# A Helical Minibinder for a Flavobacterium Cation-Binding Protein

The target is a cation-binding protein from Flavobacterium, or possibly one domain of it.

Target sequence: MNLEKTLIKKENLGNLEKVLNSLHSDHQHSLELCWAIRVGIKQKIDPDRIKNYADWYYSNELAAHFEMEKEHIFPILGMENELVKKALTLQRKIKKHFTKNILIEKSLSRIEEDLEILIRFEERNIFAFIRNKMPSNQIIASLKNYSPEPNSQQWNDRFWQ

The starting binder, with three helices and 66 residues: MSNRRRYMLIFFQFELFAAQDGPVSPAQRERIRRLAREMEAAYRAGELTDEEYENVRRAYNAIMRK

Predicted structure:
Amino acid sequence: MNLEKTLIKKENLGNLEKVLNSLHSDHQHSLELCWAIRVGIKQKIDPDRIKNYADWYYSNELAAHFEMEKEHIFPILGMENELVKKALTLQRKIKKHFTKNILIEKSLSRIEEDLEILIRFEERNIFAFIRNKMPSNQIIASLKNYSPEPNSQQWNDRFWQ
Amino acid sequence: MSNRRRYMLIFFQFELFAAQDGPVSPAQRERIRRLAREMEAAYRAGELTDEEYENVRRAYNAIMRK
């Protein structure tokens, strides 16, 4: 078997995996928010400090991630797919929680609960489906020089650490 | 999200749809046409190489001929 031919195949497959790993990285940042909210509530951190981080994350990361999923991920399964409908329902619930300006600790609790449910549901059902659709030995002339973006902006008030 | 990430996601979709058996739904066809116009605009703006855009066009045509 030609070793050089095998190494070339692995490099091409890596480009598709980089795209999926980039989406998974977004999800890890969202789970960090969920963890920060849980810790903040348990440790009796001022709810306004927790809310400030959550709103910053929504405005800077999460809203765009939701739109990206609606435009580029969910249509792979089809917008009438029952799994997609469930994900969209959860996205709408989470967005609504972010608009609340009263009972902040309650809305924060709802955010972290529903966001974690959504992310795990997507990883287990939607992203798993997409991975299974990928040809196992596909050689793709992928878009050149795609690198996942570095981690996005940092939040300074890391009260959960 | 960078433009390059968005273009990769569009091309990723085209590759998956091109590889599946059977045609895409009419609603999906219209959506794919819209995304193809976005990729053409990216190419004309110099954001895709000739080779990259040729691969996009090849995948698009494979989808639409089903």

The site is largely helical. Its nonpolar floor includes target Leu16, Val19, Leu23, Ile76, Ile130 and Met134, bordered by Ser22 and Asp26, by a ridge from Glu71 to Pro75, and by a stretch around Leu143. The binder's first helix lies across this floor, its second meets the ridge, and its third approaches the Leu143 stretch.

All structures and binding outcomes here are computed, and none has been measured. Each mutant is made from, and compared with, the best design so far, called the incumbent. Edits always name binder residues.

## The polar border and the nonpolar floor

The first mutant is Arg5→Lys + Tyr7→Lys + Arg31→Glu + Glu51→Gln. Arg5 hydrogen-bonds to target Ser22 and forms a salt bridge with Asp26, Arg31 meets the target's ridge, and Tyr7 and Glu51 only graze the target. The set is a large predicted loss for binding, with no reliable placement of the binder. Lysine keeps arginine's charge but lacks its broad hydrogen-bonding head, which may matter, though any of the edits could be responsible.

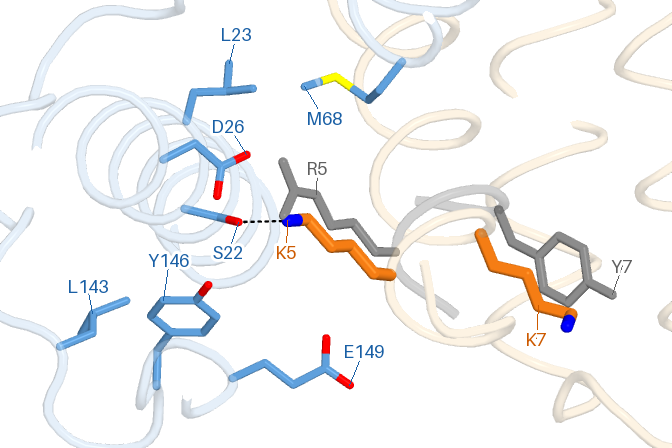
Arg5→Lys and Tyr7→Lys near target Ser22, Asp26 and Leu143, with old side chains gray, new ones orange and target residues blue. These views use one predicted model apiece and draw its polar contacts as dashes; only those that persist from model to model count as bonds in the text.

In Phe12→Leu + Arg31→Trp, the old phenylalanine rests on target Leu16, Ile76, Ile130 and Met134, and the arginine bonds to the backbone of target Glu71. The predicted verdict is an improved binder, which becomes the incumbent. Leu12 reaches target Leu20, and Trp31 lies against target Glu71 and Pro75. A flexible leucine may fit the floor better, and a broad indole may cover the ridge better, but the credit is shared.

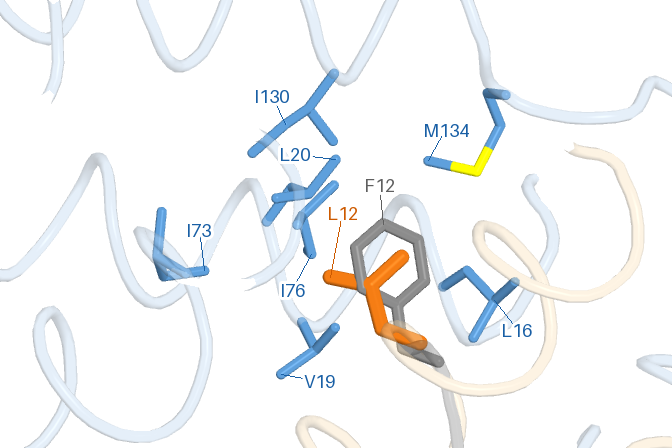
Phe12→Leu among target Leu16, Leu20, Ile76 and Met134.

## The middle of the first helix

Phe11→Leu + Leu16→Val shrinks two side chains, the first touching target Leu143 and the second target Ile76 and Lys133. As far as binding goes, the pair is predicted to be strongly detrimental. Leu11 moves to target Ser142, while Val16 keeps the old partners and adds Met134. These contacts do little to explain so large a drop.

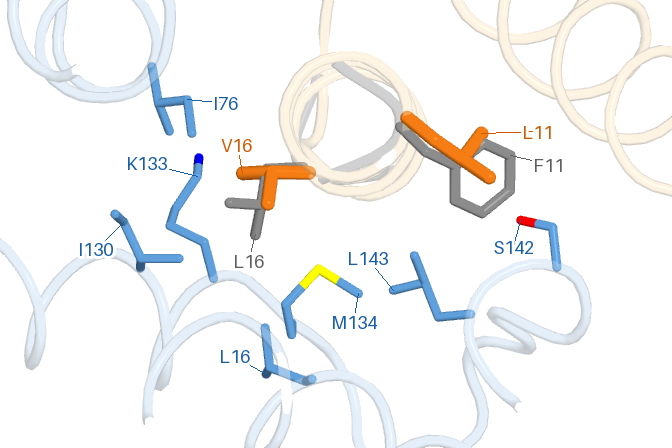
Leu16→Val and Phe11→Leu with target Ile76, Lys133, Ser142 and Leu143.

Leu16→Val + Asp21→Pro pairs the same valine, again replacing a contact with target Ile76 and Lys133, with an edit to a loop residue that has no lasting partner. This is a predicted loss for binding. Val16 touches only target Ile76, and Pro21 stays clear. Reduced packing or a stiffer loop could be the cause.

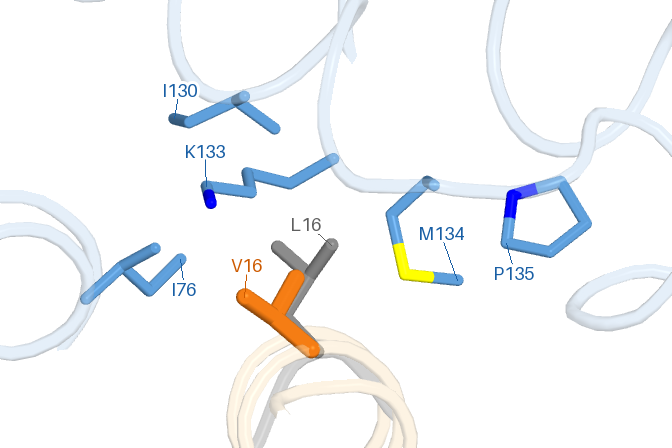
Leu16→Val beside target Ile76 and Lys133.

Phe11→Leu + Gln13→Ala + Glu15→Gln + Leu16→Val revisits positions 11 and 16 and adds two neighbors. Gln13 hydrogen-bonds to target His72, and Glu15 touches target Leu16 and bonds to the backbone of Ile139. The verdict is a predicted improvement, and all four edits are carried forward. Leu11 spans target Ala141 to Leu143, Ala13 sits on target Ile76, and Gln15 meets target Leu16 and Ile140.

Since the edits at 11 and 16 fared badly as a pair, the difference lies with Ala13, Gln15 or both. Less bulk and less charge may let the helix settle more comfortably on a nonpolar surface.

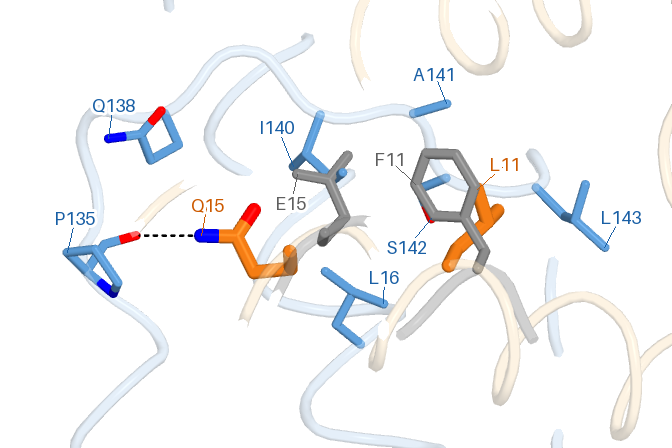
Glu15→Gln and Phe11→Leu with target Leu16, Ile140, Ser142 and Leu143.

## The ridge and the binder's amino end

Gln15→Phe + Trp31→Arg replaces a glutamine touching target Leu16 and Ile140 and a tryptophan now covering target His72, Pro75 and Ile76. For binding, the predicted effect is strongly detrimental. The binder shifts, Phe15 finds no stable partner, and Arg31 loses target His72 and Ile76. Thinner coverage at both positions is a plausible reason.

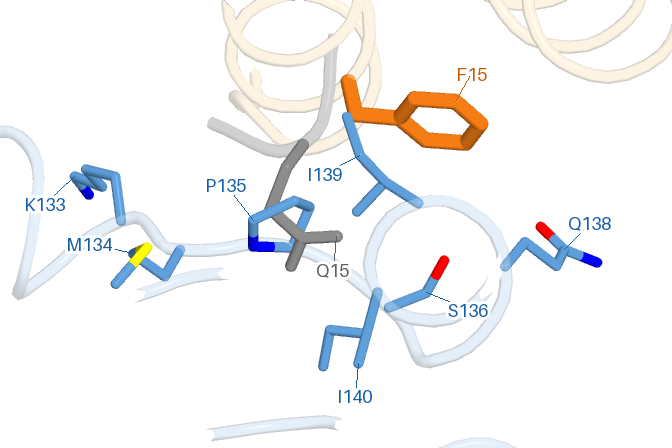
Gln15→Phe near target Met134, Pro135 and Ile140.

In Ser2→Gln + Gln28→Asn, the serine hydrogen-bonds to target Glu149 and the glutamine to the backbone of target Pro75 and Ile76. The pair is a large predicted loss for binding. Gln2 makes no lasting contact, and Asn28 only brushes target Pro75. Asparagine offers the same amide on an arm one carbon shorter, apparently too short here.

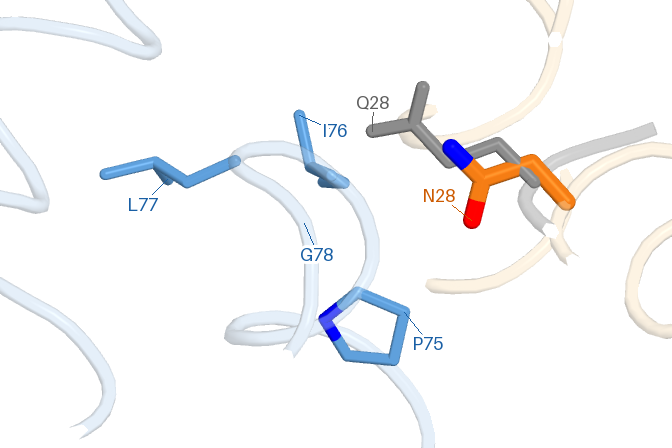
Gln28→Asn beside target Pro75 and Ile76.

Arg5→Trp + Arg6→Gln + Ala19→Ser + Trp31→Arg alters residues that meet, in order, target Ser22 and Asp26, His72, Pro135, and the ridge. The predicted verdict is a severely impaired binder, for which no dependable bound arrangement emerges. Tryptophan cannot form the salt bridge to target Asp26, and the simultaneous loss of Trp31 may compound the damage.

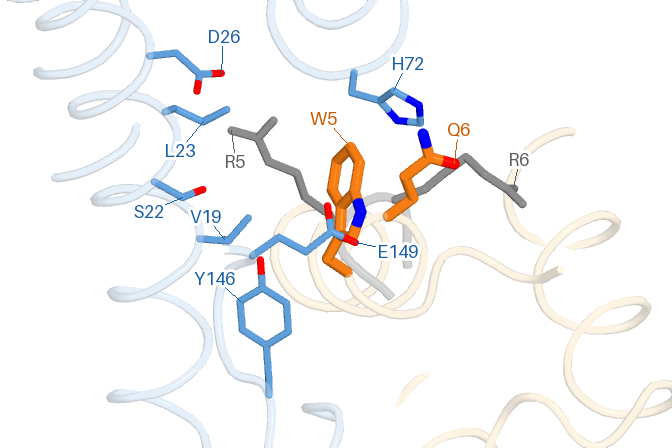
Arg5→Trp and Arg6→Gln, laid onto the incumbent's pose, near target Ser22, Asp26 and His72.

## The surface around target Val19

Met8→Ser + Leu9→Phe + Trp31→Phe + Asn55→Ala changes Met8, spread across target Asn15, Leu16, Val19, Leu143 and Tyr146, and Leu9, lodged among target Val19, Leu23, Met68 and His72. Trp31 covers the ridge, and Asn55 touches target Ala141. As binding goes, the set is predicted to be detrimental. In a shifted pose, Ser8 hydrogen-bonds to target Lys18 and Phe9 widens its reach, but Phe31 keeps only target Pro75. The new contacts may not repay what is surrendered.

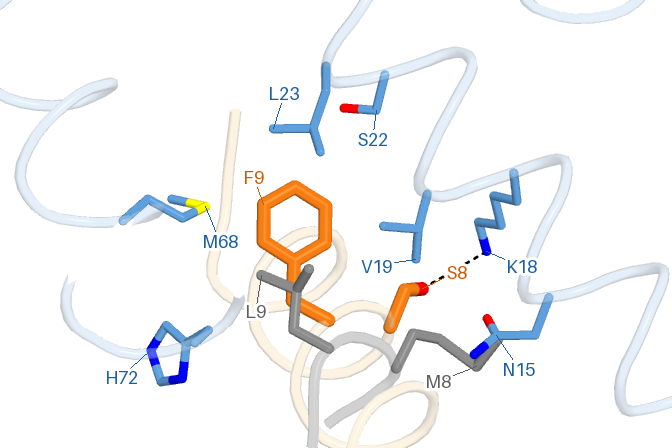
Leu9→Phe and Met8→Ser with target Asn15, Lys18, Val19 and His72.

Leu9→Ile + Asn55→Val swaps that same leucine for its isomer and removes the amide beside target Ala141. The pair is predicted to be binding-neutral, and the incumbent stays. Ile9 retains target Leu23, Met68 and His72, while Val55 skims the target. Preserving most of the nonpolar contact seems sufficient.

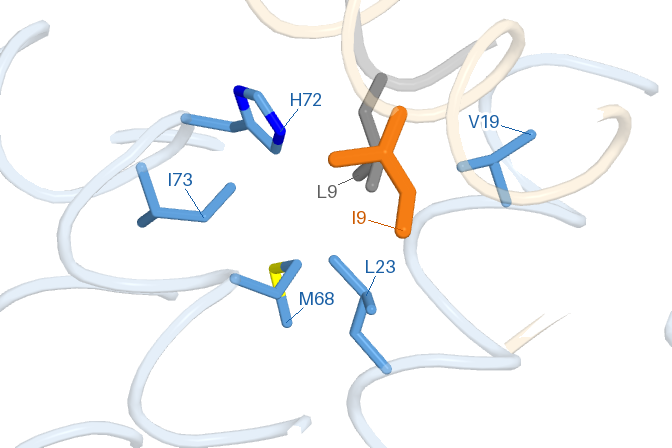
Leu9→Ile among target Val19, Leu23, Met68 and His72.

Arg5→Glu + Leu12→Phe reverses the charge facing target Asp26 and enlarges a residue touching target Leu20, Ile130 and Met134. The verdict is severe predicted impairment, and the binder cannot be placed with confidence. The starting design accommodated Phe12, so repulsion between Glu5 and target Asp26 is the likelier cause.

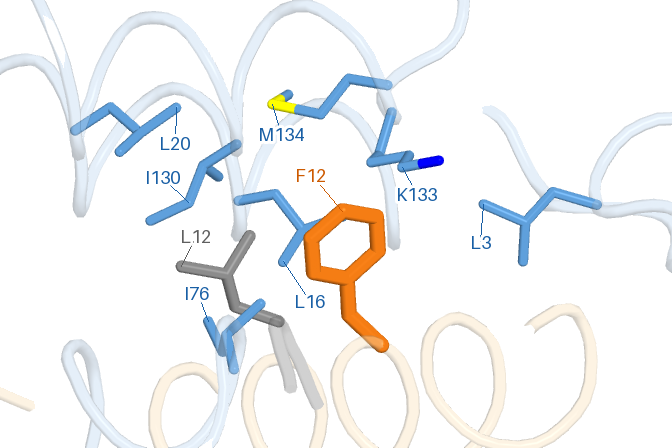
Leu12→Phe near target Leu16, Leu20, Ile130 and Met134.

## The patch around target Lys133 and Met134

Arg4→Gln + Leu9→Ser + Val16→Phe + Ala19→Pro edits both ends of the first helix. Arg4 meets target Leu143, Lys144 and Tyr146, Leu9 the surface by Val19, Val16 target Ile76 and Lys133, and Ala19 target Pro135. For binding, the predicted effect is neutral, so nothing is retained. Gln4 keeps only target Tyr146 and Ser9 hydrogen-bonds to target His72, while Phe16 adds target Ile130 and Met134 and Pro19 adds Ile139. Gains at one end may offset losses at the other.

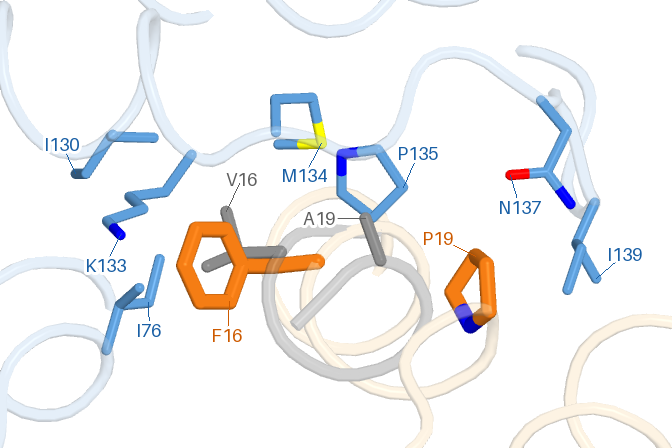
Val16→Phe and Ala19→Pro with target Ile76, Ile130, Met134 and Pro135.

Gln15→Leu + Val16→Tyr + Trp31→Arg + Glu52→Tyr replaces contacts with, respectively, target Leu16 and Ile140, Ile76 and Lys133, the ridge, and Leu143 and Lys144. It is a large predicted loss for binding. The binder shifts, Leu15 moves to target Asn12, Tyr52 has no steady partner, and Arg31 again covers less ridge. Tyr16 reaches the same residues as Phe16 did, so the trouble may lie with the other edits.

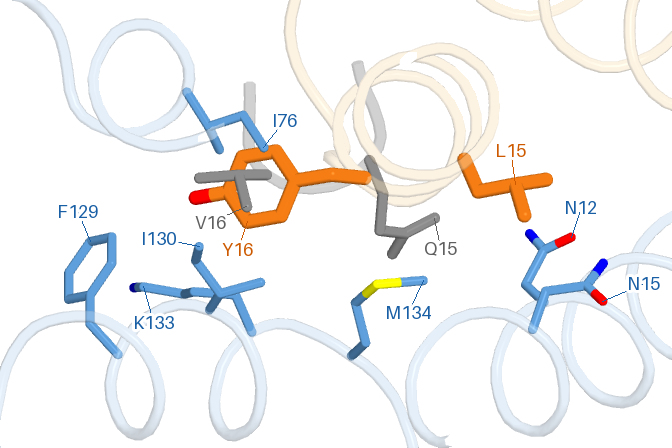
Val16→Tyr and Gln15→Leu with target Asn12, Ile76, Lys133 and Met134.

## Hydrogen bonds at the rim

Gln28→Thr + Asn55→Ala removes the amide bonded to the backbone of target Pro75 and Ile76 and the one touching target Ala141. The predicted verdict is a much impaired binder. Neither new residue holds a contact. Like asparagine, threonine is probably too short to reach that backbone from position 28.

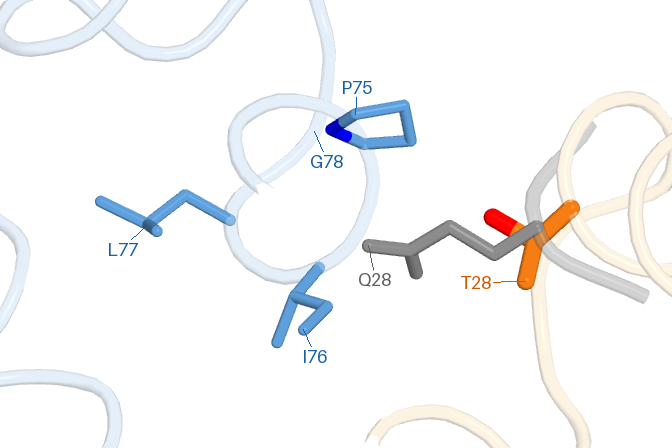
Gln28→Thr beside target Pro75 and Ile76.

Arg5→Gln + Gln28→Thr combines that threonine with an edit to the arginine holding target Ser22 and Asp26. As far as binding goes, this is predicted to be highly detrimental, and no trustworthy complex results. Glutamine can hydrogen-bond but has no charge, so the binder probably loses attachments on both sides of the site.

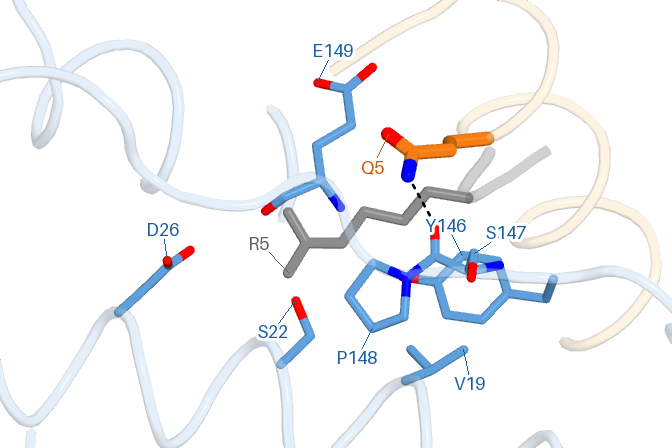
Arg5→Gln near target Ser22 and Asp26.

## Between target Leu143 and target Asn15

In Met1→Lys + Ser2→Gln + Leu11→Gly + Leu48→Glu, the old residues touch target Met68, Glu149, the Ala141 to Leu143 stretch and, faintly, Leu143. The set is a predicted loss for binding. No replacement keeps a partner, and the shifted pose brings binder Glu51 near the like charge of target Glu11. Glycine may also loosen the helix.

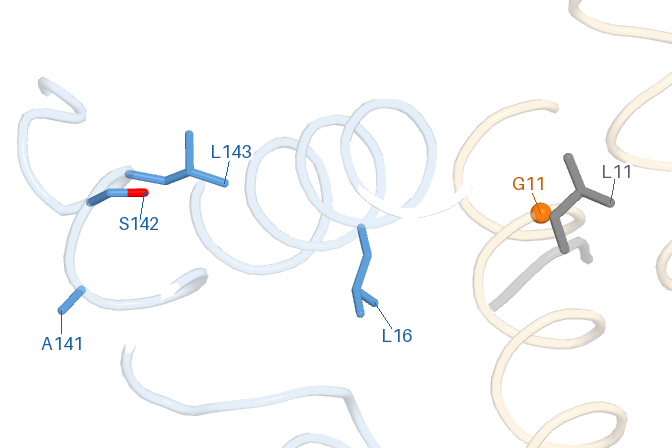
Leu11→Gly beside target Ala141, Ser142 and Leu143.

Ser2→Arg + Met8→Leu + Gln15→Val + Asn55→Tyr alters contacts with, in order, target Glu149, the surface from Val19 to Tyr146, Leu16 and Ile140, and Ala141. The verdict is a predicted impairment. The binder shifts, Arg2 finds no partner, and Leu8 loses target Leu16 and Leu143. Val15 and Tyr55 both reach target Ile8, but this added nonpolar contact seems not to compensate.

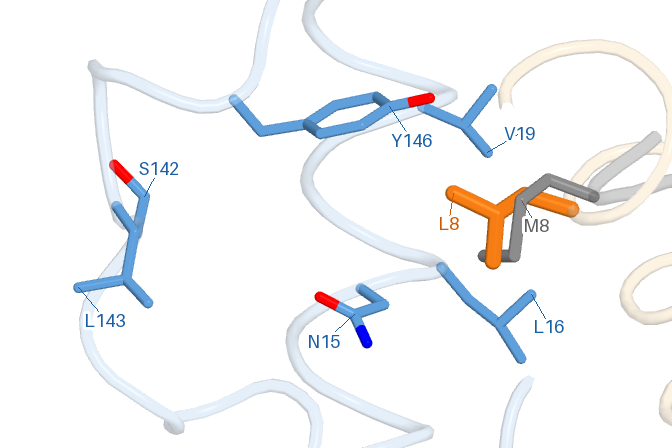
Met8→Leu among target Asn15, Val19, Leu143 and Tyr146.

Met8→Asp + Asn55→Ser replaces the methionine spanning target Asn15, Leu16, Val19, Leu143 and Tyr146, along with the asparagine on target Ala141. For binding, the predicted effect is beneficial, and this mutant becomes the incumbent. In a shifted pose, Asp8 forms a salt bridge with target Lys18 and a backbone hydrogen bond to Asn15, while Ser55 bonds to target Glu11. Binder Leu12 gains target Leu16 and Val19.

Ser8 also reached target Lys18, in a mutant that fared worse, so charge pairing may matter, although the accompanying edits differ. Binder Arg4 loses target Leu143 and Lys144 here, as in many poorer mutants, suggesting that those contacts are dispensable.

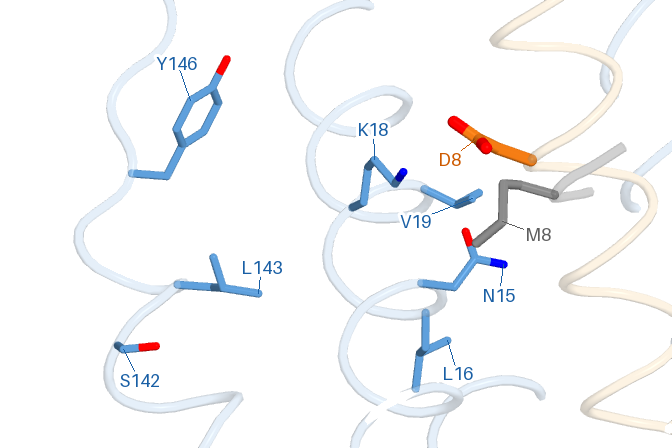
Met8→Asp with target Asn15, Lys18 and Val19.

Asp8→Ser + Ile10→Pro + Ala19→Arg + Gln28→Glu edits the partner of target Lys18, an isoleucine on target His72, an alanine grazing target Lys133 and Met134, and the glutamine bonded to the ridge. It is a large predicted loss for binding. The binder docks differently, with Pro10 on target Trp35, Glu28 paired with target Lys42, and Ser8 and Arg19 unengaged. A proline within the helix, together with lost polar anchors, plausibly undoes the earlier fit.

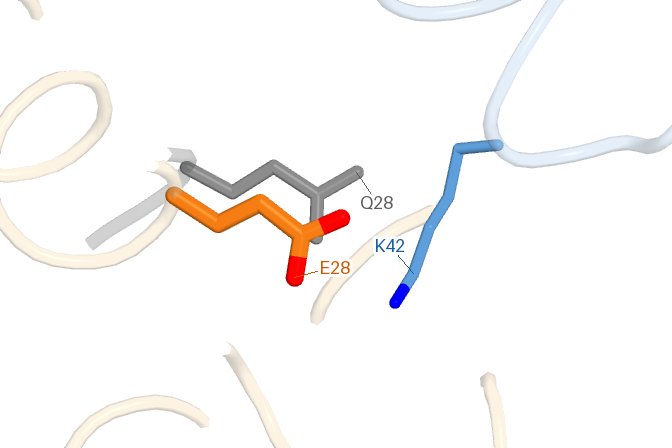
Gln28→Glu near target Lys42, with the old binder laid onto the new pose.

## What the target asks of a binder

The best design carries Met8→Asp + Phe11→Leu + Phe12→Leu + Gln13→Ala + Glu15→Gln + Leu16→Val + Arg31→Trp + Asn55→Ser. It is predicted to bind far better than the start, with a confidently modelled interface.

Final sequence: MSNRRRYDLILLAFQVFAAQDGPVSPAQREWIRRLAREMEAAYRAGELTDEEYESVRRAYNAIMRK

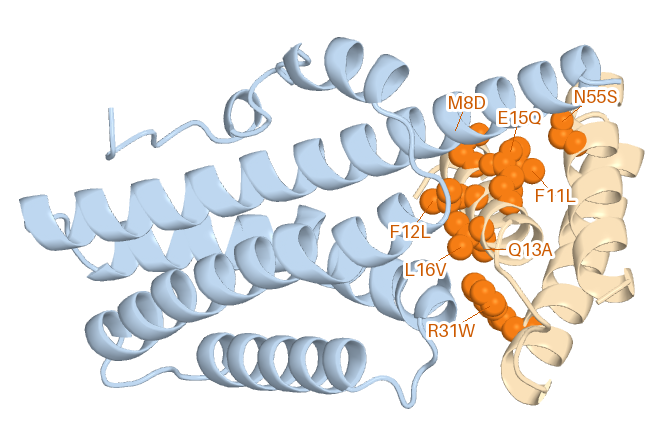
The whole final complex, with the target pale blue, the binder pale orange and side chains that differ from the start as orange spheres.

The predictions favor a nonpolar center of modest side chains on the binder's first helix. Leu9 meets target Met68, His72 and Ile73, Leu12 covers target Leu16 and Val19, and Ala13, Val16 and Phe17 gather around target Ile76. Positions 9 and 16 tolerate some variation. On the second helix, the predictions favor a broad Trp31 over the ridge and a Gln28 long enough to bond to the backbone of target Pro75 and Ile76.

Around this center they favor matched polar partners: Arg5 for target Ser22 and Asp26, Arg6 for target Glu71 and His72, Asp8 for target Lys18, Gln15 for target Asn12 and Asn15, and Ser55 and Arg58 for target Glu11.

They disfavor replacing Arg5, even with lysine, as well as shortening Gln28, giving up Trp31, making position 15 nonpolar, and putting glycine or proline in the middle of the first helix. Because every edit came with others, these preferences are inferences, firmest where the same pattern recurs in different company.